Target, an ABM domain-containing protein from Bacillaceae: MIRVVAKGRLKPGVRVEDYVILAKELVAETRKEKGCLSYALHEEINDPAILTMIEEWVNEEALEQHNQSVHVLKIVPELRKLRESIEVNIYREVN

Starting nanobody: EVQLVESGGGLVQPGGSLRLSCAASGFPLRVLNMSWVRQAPGKGLEWIGTILLYGEIEYNPSLKSLVTISRDNSKNTLYLQMNSLRAEDTATYYCAATNADRNLSDPSNLDYWGQGTTVTVSS

Folding the sequences together gives this model.
């Protein structure tokens, strides 16, 4: 199992609701993927311009299939137009 | 730890073609934004292009017709294909990476760097 934290910052002047509409479509399609254990958009409590996807995948192959999926290739470029930046970190649990 | 190792440099004649490779270890390539950057003798760093985490590719507009960036996830390798090479393309070519997407045309935003491979275009 691997976890992904994709921390994005919206461009100045971008409406959060415009981003959320697109991101919710991505969430809905992503949750249909066989290897997706969890996929949910989060807002930073103290900074409304920071929107973070927190994800769990069964393995790295599942994450790679996600990154090549039709819904990612369609929606992520549109999300990128609204973001000033994004940082993606990938974790394996330490037991 | 992330390690990037470039290869494929060497001497090539004007008009020739060359493919550079960047072998990555310490992470899968598909989890980082990967860039090619070059530095001609006595010059600053010049961004060539970037392949983003989700597969989108951005190029320096002045080089776009001369280069192609690709990735082979099964070999954990990034490629730079260069065609119609000229003397001014003589440079050290670097592979670089970051987990952030913020103005990647600025090489100062890249966190991990290879040692570079030298390309000389000369008759």
């Amino acid at each position: 199992m691997i976890r992904v934290v994709a921390k994005g910052r919206l461009k100045p002047g971008v409406r959060v609701e415009d981003y959320v509409i697109l991101a919710k479509e991505l969430v809905a399609e992503t949750r249909k993927e066989k290897g997706c254990l969890s996929y949910a958009l989060h807002e930073e409590i103290n900074d409304p311009a920071i929107l973070t996807m927190i994800e769990e995948w069964v393995n790295e192959e599942a994450l790679e299939q996600h990154n090549q999926s039709v819904h990612v290739l369609k929606i992520v470029p549109e999300l990128r137009k609204l973001r000033e930046s994004i940082e993606v970190n990938i974790y394996r649990e330490v037991n | 730890e992330v390690q990037l190792v470039e290869s494929g440099g060497g001497l090539v004649q004007p008009g020739g073609s060359l493919r550079l490779s960047c072998a990555a270890s310490g992470f899968p390539l598909r989890v980082l934004n990967m860039s090619w950057v070059r530095q001609a003798p006595g010059k600053g760093l010049e961004w060539i292009g970037t392949i983003l985490l989700y597969g989108e590719i951005e190029y320096n507009p002045s080089l776009k017709s001369l280069v192609t960036i690709s990735r082979d996830n099964s070999k954990n390798t990034l490629y730079l294909q260069m065609n119609s090479l000229r003397a001014e393309d003589t440079a050290t070519y670097y592979c670089a990476a970051t987990n952030a997407d913020r103005n990647l045309s600025d090489p100062s935003n890249l966190d991990y760097w290879g040692q570079g491979t030298t390309v000389t275009v000369s008759s």

The site spans a helical face of the target, from E60 to R80, and a neighbouring strand, from E84 to I90. Below, target residues are labelled as such, and all others belong to the nanobody. Numbering is sequential along each chain. All structures and binding outcomes here are predictions, with no affinity measurements behind them. Each mutant is built on and compared with the current lead, initially the starting nanobody.

## Mutant 1: N99->Y

N99 in CDR3 hydrogen-bonds to the target's V88 backbone and N89. With N99->Y, would the complex be more or less stable?

Less stable, by prediction, with no reliable placement of the nanobody. Tyrosine may fail to reproduce asparagine's short-reach hydrogen bonds.

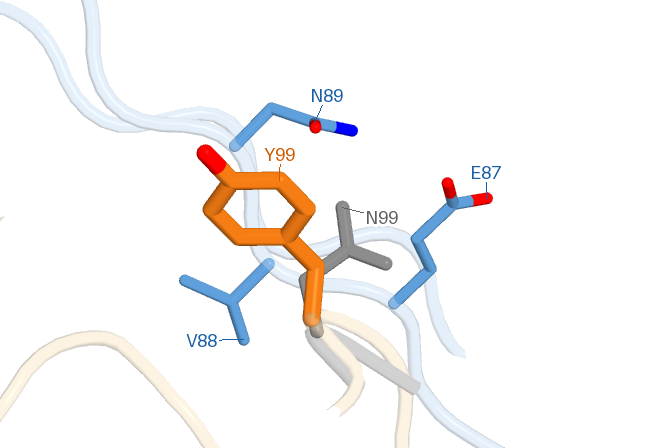
N99->Y overlaid on the lead's pose, with the old side chain gray, the new one orange, and target E87, V88 and N89 blue. Here and below, any dashes link polar atoms that lie close in one sampled model; the text goes by what most predictions agree on, which may be fewer bonds.

## Mutant 2: Y54->T

Y54 in CDR2 rests against target N67, V72 and V76. What happens to binding with Y54->T?

Predicted binding falls sharply, and the pose is uncertain. Threonine is probably too small to cover this largely hydrophobic patch.

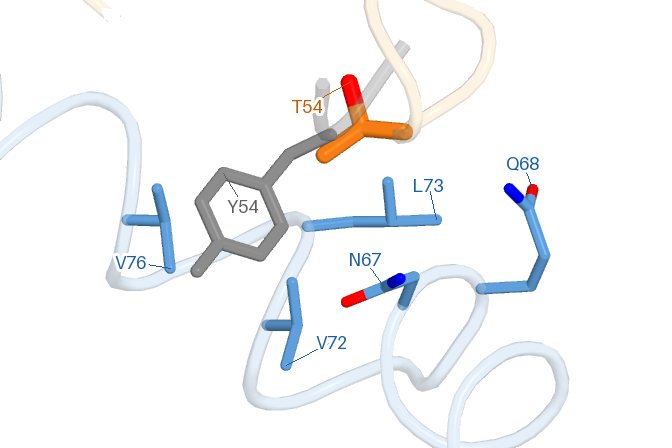
Y54->T beside target N67, V72 and V76.

## Mutant 3: R102->G

R102 in CDR3 only grazes target E84 and S85. How would R102->G affect complex formation?

It is predicted to be strongly disfavoured, with no dependable pose. Such light contacts do not explain the loss, though glycine may loosen the loop.

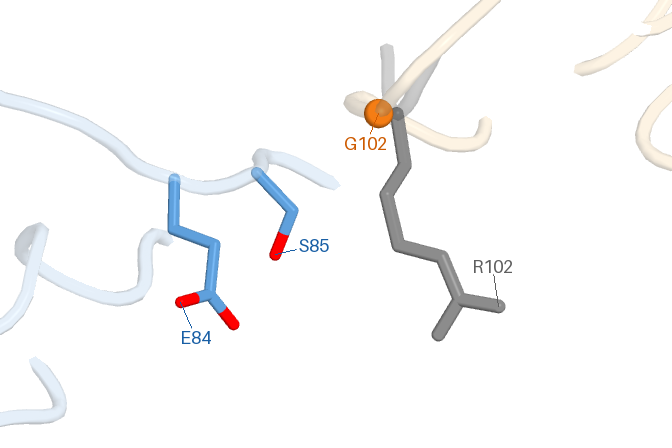
R102->G overlaid on the lead's pose, near target E84 and S85.

## Mutant 4: R102->Y

Would R102->Y, replacing the same arginine near target E84 and S85, help or hurt?

It is expected to hurt, and its contacts are uncertain. Since both small and large neutral residues lose, positive charge may matter beside this acidic strand.

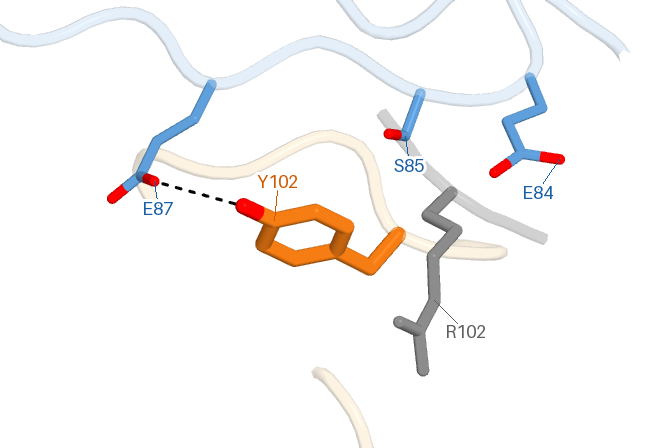
R102->Y beside target E84, S85 and E87.

## Mutant 5: Y54->F + E58->F

Y54 covers target N67, V72 and V76, while E58, also in CDR2, forms a salt bridge with target R80. Would Y54->F + E58->F bind any differently from the current lead?

Yes, more weakly, by prediction, and without a clear pose. Losing the hydroxyl, the charge or both could be responsible.

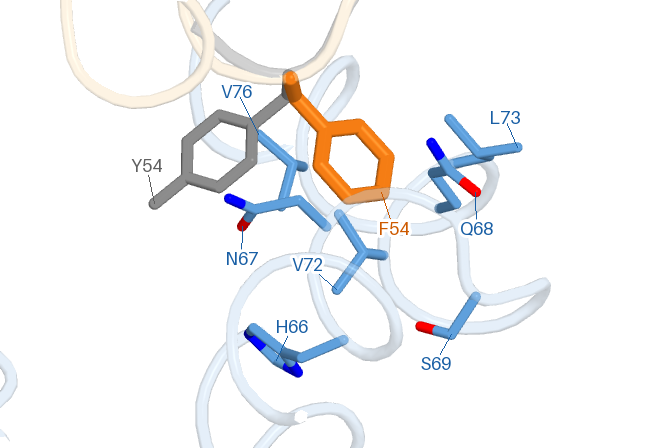
Y54->F overlaid on the lead's pose, near target N67, V72 and V76.

## Mutant 6: E56->W + N99->Y

E56 in CDR2 brushes target P77 and R80, and N99 bonds to target V88 and N89. Would E56->W + N99->Y make the complex more or less stable?

Much less stable in the model, with the geometry unresolved. N99->Y alone costs less, suggesting that the bulky tryptophan adds to the harm.

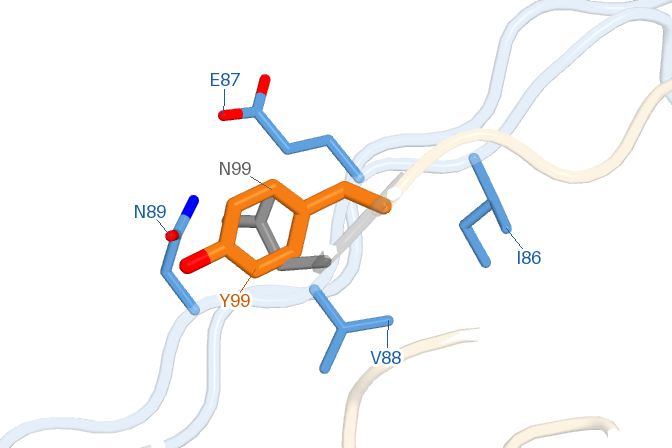
N99->Y beside target I86, E87, V88 and N89.

## Mutant 7: E58->Q + D101->Y

E58 and CDR3's D101 both form salt bridges with target R80, and D101 pairs backbone to backbone with target I86. What does E58->Q + D101->Y do to binding?

Computed binding drops steeply, and no trustworthy pose emerges. Removing acidic partners of target R80 is a plausible cause, but neither replacement is isolated.

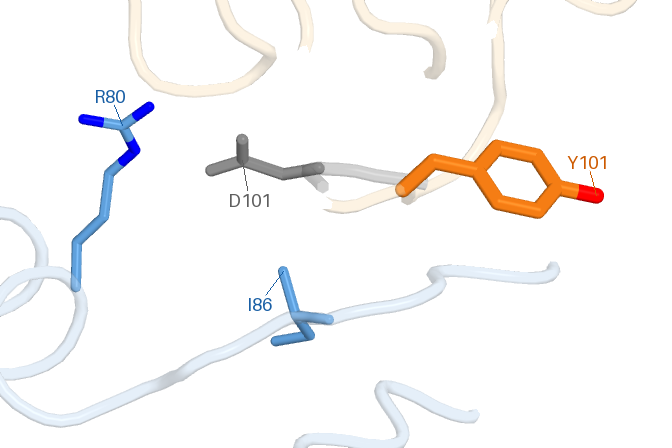
D101->Y overlaid on the lead's pose, near target R80 and I86.

## Mutant 8: Y54->I

Y54->I puts a branched hydrophobic side chain where the ring meets target N67, V72 and V76. How would complex formation respond?

It is predicted to be disfavoured, with uncertain contacts. The loss is milder than with threonine, so hydrophobicity may partly substitute for the ring.

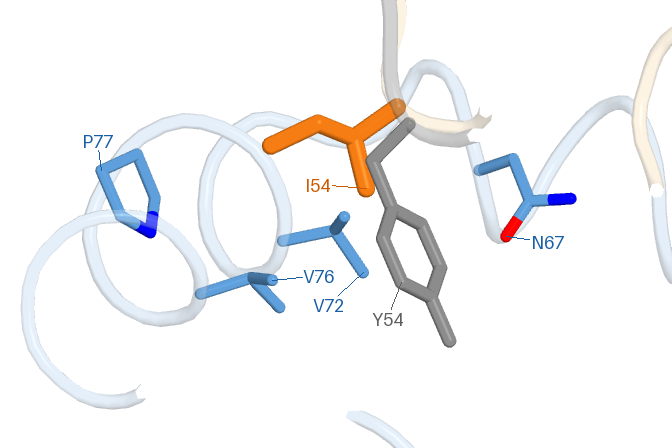
Y54->I beside target N67, V72, V76 and P77.

## Mutant 9: V31->F

V31 in CDR1 leans on target I90. Would V31->F help or hurt the interaction?

It is predicted to help greatly, and this mutant becomes the current lead. F31 keeps target I90 and reaches target E60 and L63, probably filling space between helix and strand. Elsewhere, E56 gains a salt bridge with target R80.

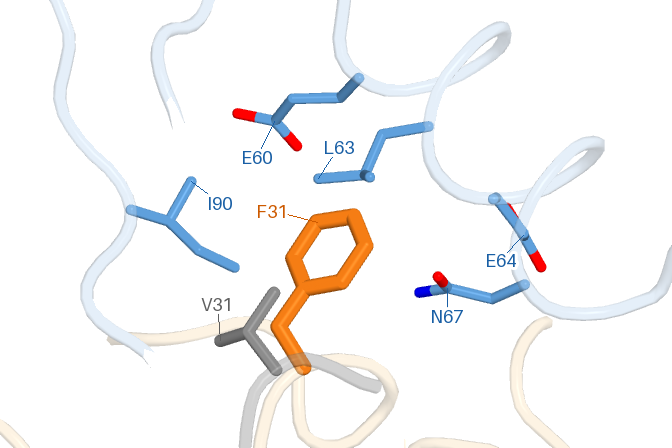
V31->F beside target E60, L63 and I90.

## Mutant 10: R30->S

R30 in CDR1 forms salt bridges with target E60 and E64 and lies against the latter. Would the nanobody bind differently with R30->S?

Yes, more strongly in the model, and the replacement is carried forward. S30 only skims target E64 and N67, but P28 now rests on target E64. A smaller residue may let the loop settle, outweighing the lost salt bridges.

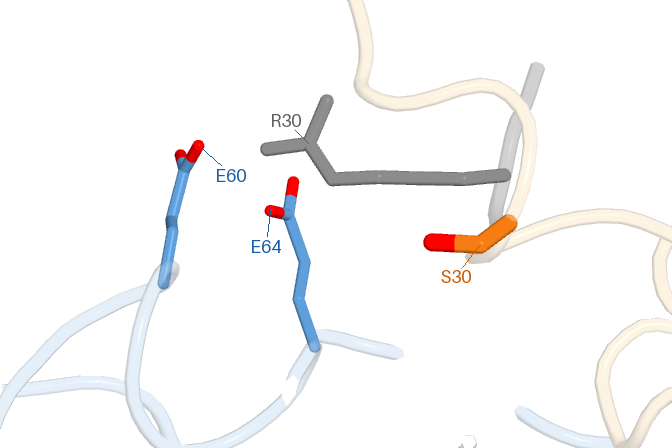
R30->S beside target E60 and E64.

## Mutant 11: P28->T

P28 in CDR1 sits against target E64. With P28->T, would the complex be more or less stable?

About equally stable, by prediction, so P28 stays. T28 hydrogen-bonds to target E60, and S30 to target E64, perhaps offsetting the lost packing.

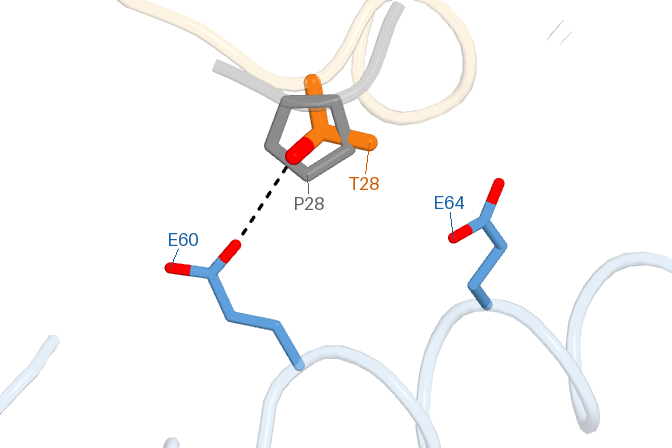
P28->T beside target E60 and E64.

## Mutant 12: E56->D + N99->R

E56 pairs with target R80, while N99 lies against target V88 and bonds to both it and target N89. What happens to binding with E56->D + N99->R?

Predicted binding decreases greatly. D56 loses the salt bridge and merely brushes target P77. R99 keeps the backbone pairing and contacts target N89, but loses the other hydrogen bonds. Either replacement could account for the drop.

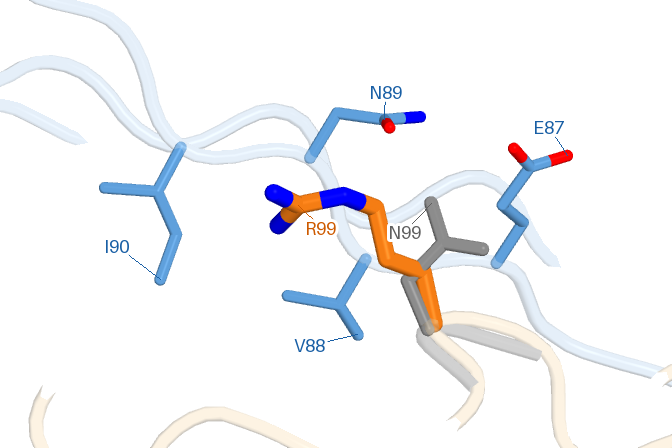
N99->R beside target E87, V88, N89 and I90.

## Mutant 13: F31->I

F31 nestles among target E60, L63, E64 and I90. How would F31->I affect complex formation?

It is predicted to be strongly disfavoured. I31 retains only target I90, apparently lacking the reach to meet the helix. A new contact between A100 and target E87 does not compensate.

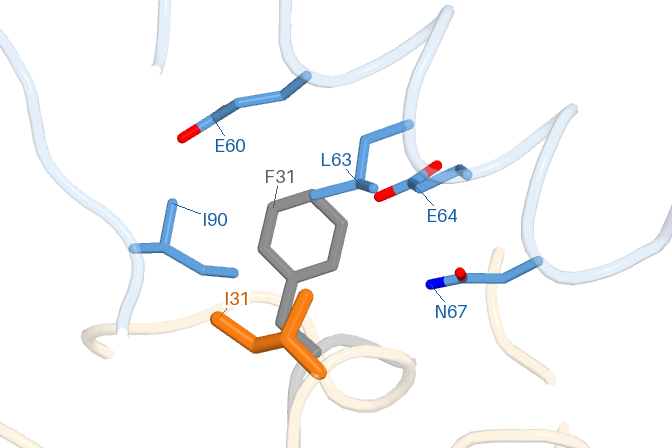
F31->I beside target E60, L63, E64 and I90.

## Mutant 14: S30->K + L53->I

S30 lightly touches target E64 and N67, and L53 in CDR2 contacts target V88. Would S30->K + L53->I help or hurt?

The pair is expected to hurt. K30 gains a salt bridge with target E64 and I53 keeps target V88, but P28 and F31 lose their packing against target E64. Lysine may crowd the loop, as arginine seems to, though L53->I could contribute.

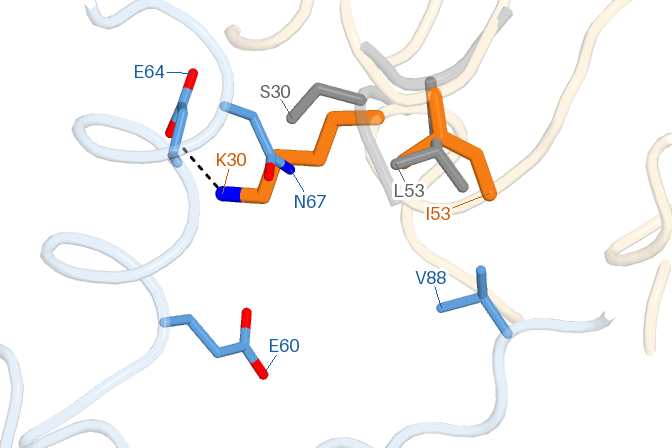
S30->K + L53->I beside target E60, E64, N67 and V88.

## Mutant 15: S30->N

S30 sits just within reach of target E64 and N67. Would S30->N make the nanobody bind any differently?

No, predicted binding is essentially unchanged, and serine stays. N30 hydrogen-bonds to the backbone of target E64, and its own backbone bonds to target N67. Compact size may matter more here than extra bonds.

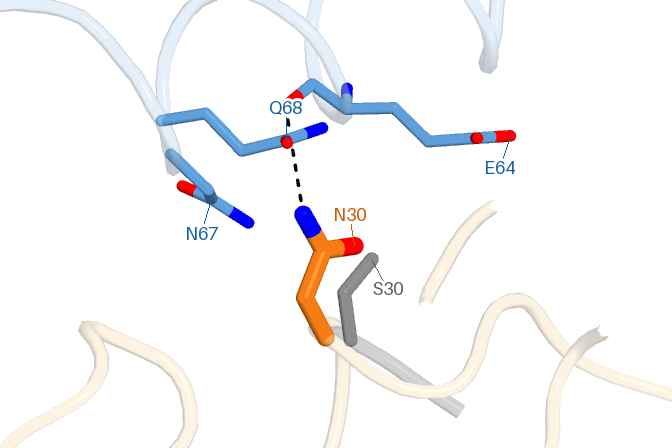
S30->N beside target E64, N67 and Q68.

## Mutant 16: F31->G

F31->G removes the ring that contacts target E60, L63, E64 and I90. Would the complex be more or less stable?

Far less stable in the model. G31 scarcely reaches target I90, while P28 loses target E64 and Y54 loses target N67. The ring therefore seems to support neighbouring contacts too.

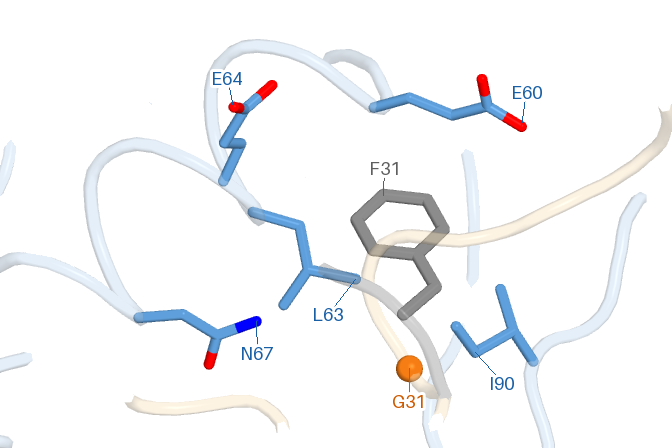
F31->G beside target E60, L63, E64 and I90.

## Mutant 17: D101->P

D101 holds target R80 by a salt bridge and target I86 by a backbone hydrogen bond. What does D101->P do to binding?

Computed binding falls heavily, leaving no reliable pose. Proline lacks both the charge and a backbone NH, so it may disrupt both interactions.

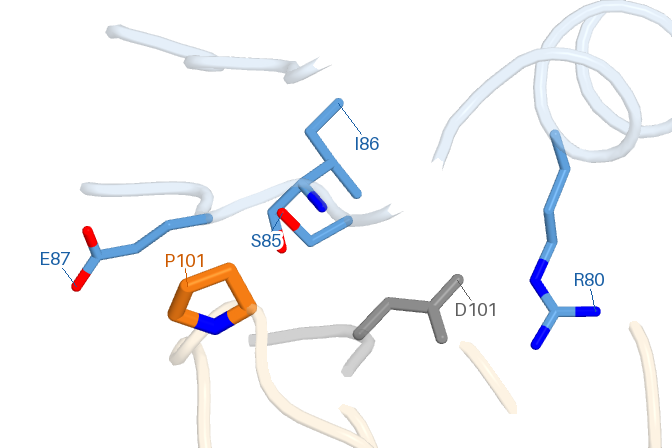
D101->P overlaid on the lead's pose, near target R80, S85, I86 and E87.

## Mutant 18: E58->D + A100->T

E58 lies against target R80 in a salt bridge, and A100 in CDR3 grazes target I86 and E87. How would E58->D + A100->T affect complex formation?

It is predicted to be favoured, and both replacements are kept. D58 retains the salt bridge, while T100 hydrogen-bonds to the backbone of target I86 and rests against target E87. D101 adds contacts with target S85 and I86. A closer fit along the strand may explain the gain, though neither replacement is tested alone.

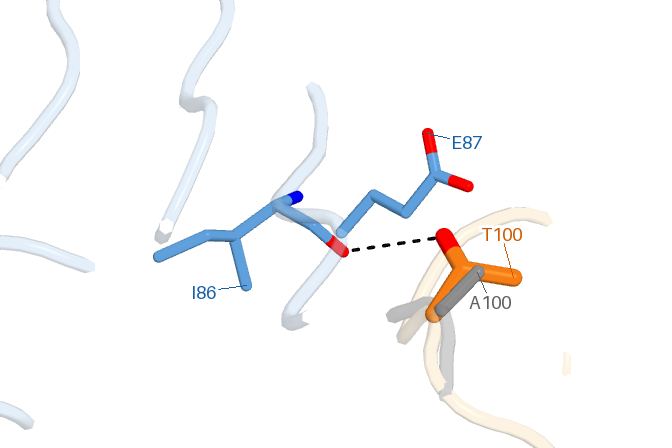
A100->T beside target I86 and E87.

## What this target wants

The best design carries R30->S + V31->F + E58->D + A100->T and is predicted to bind far better than the start, with a confidently modelled interface.

Its sequence: EVQLVESGGGLVQPGGSLRLSCAASGFPLSFLNMSWVRQAPGKGLEWIGTILLYGEIDYNPSLKSLVTISRDNSKNTLYLQMNSLRAEDTATYYCAATNTDRNLSDPSNLDYWGQGTTVTVSS

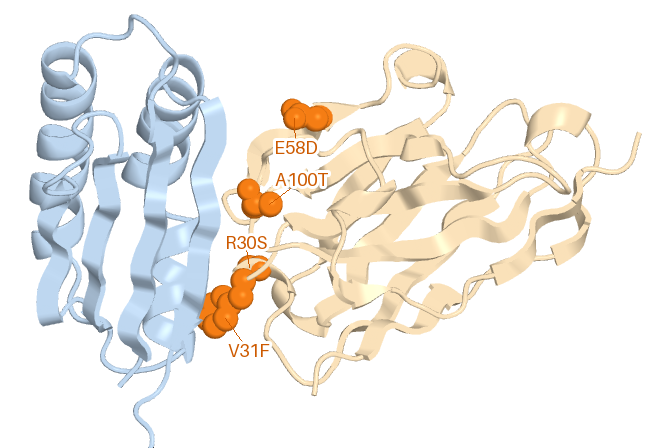
The final complex, with the target pale blue, the nanobody pale orange and side chains that differ from the start as orange spheres.

On the helical face, the predictions favour aromatic side chains: F31 spanning target L63 and I90, and Y54 covering target V72 and V76. Smaller replacements lose at both. Position 30 does best with a compact polar residue, serine or asparagine, and position 28 accepts proline or threonine.

Around target R80, they favour the acidic cluster of E56, D58 and D101, with L52 packed alongside. Along the strand, they favour short hydrogen-bonding residues at 99 to 101, with L53 against target V88 and arginine retained at 102.

The predictions argue against stripping charge from that cluster, or placing bulky residues at 99, proline at 101, or glycine or tyrosine at 102. They also discourage long basic side chains at 30, even though these form salt bridges with the target.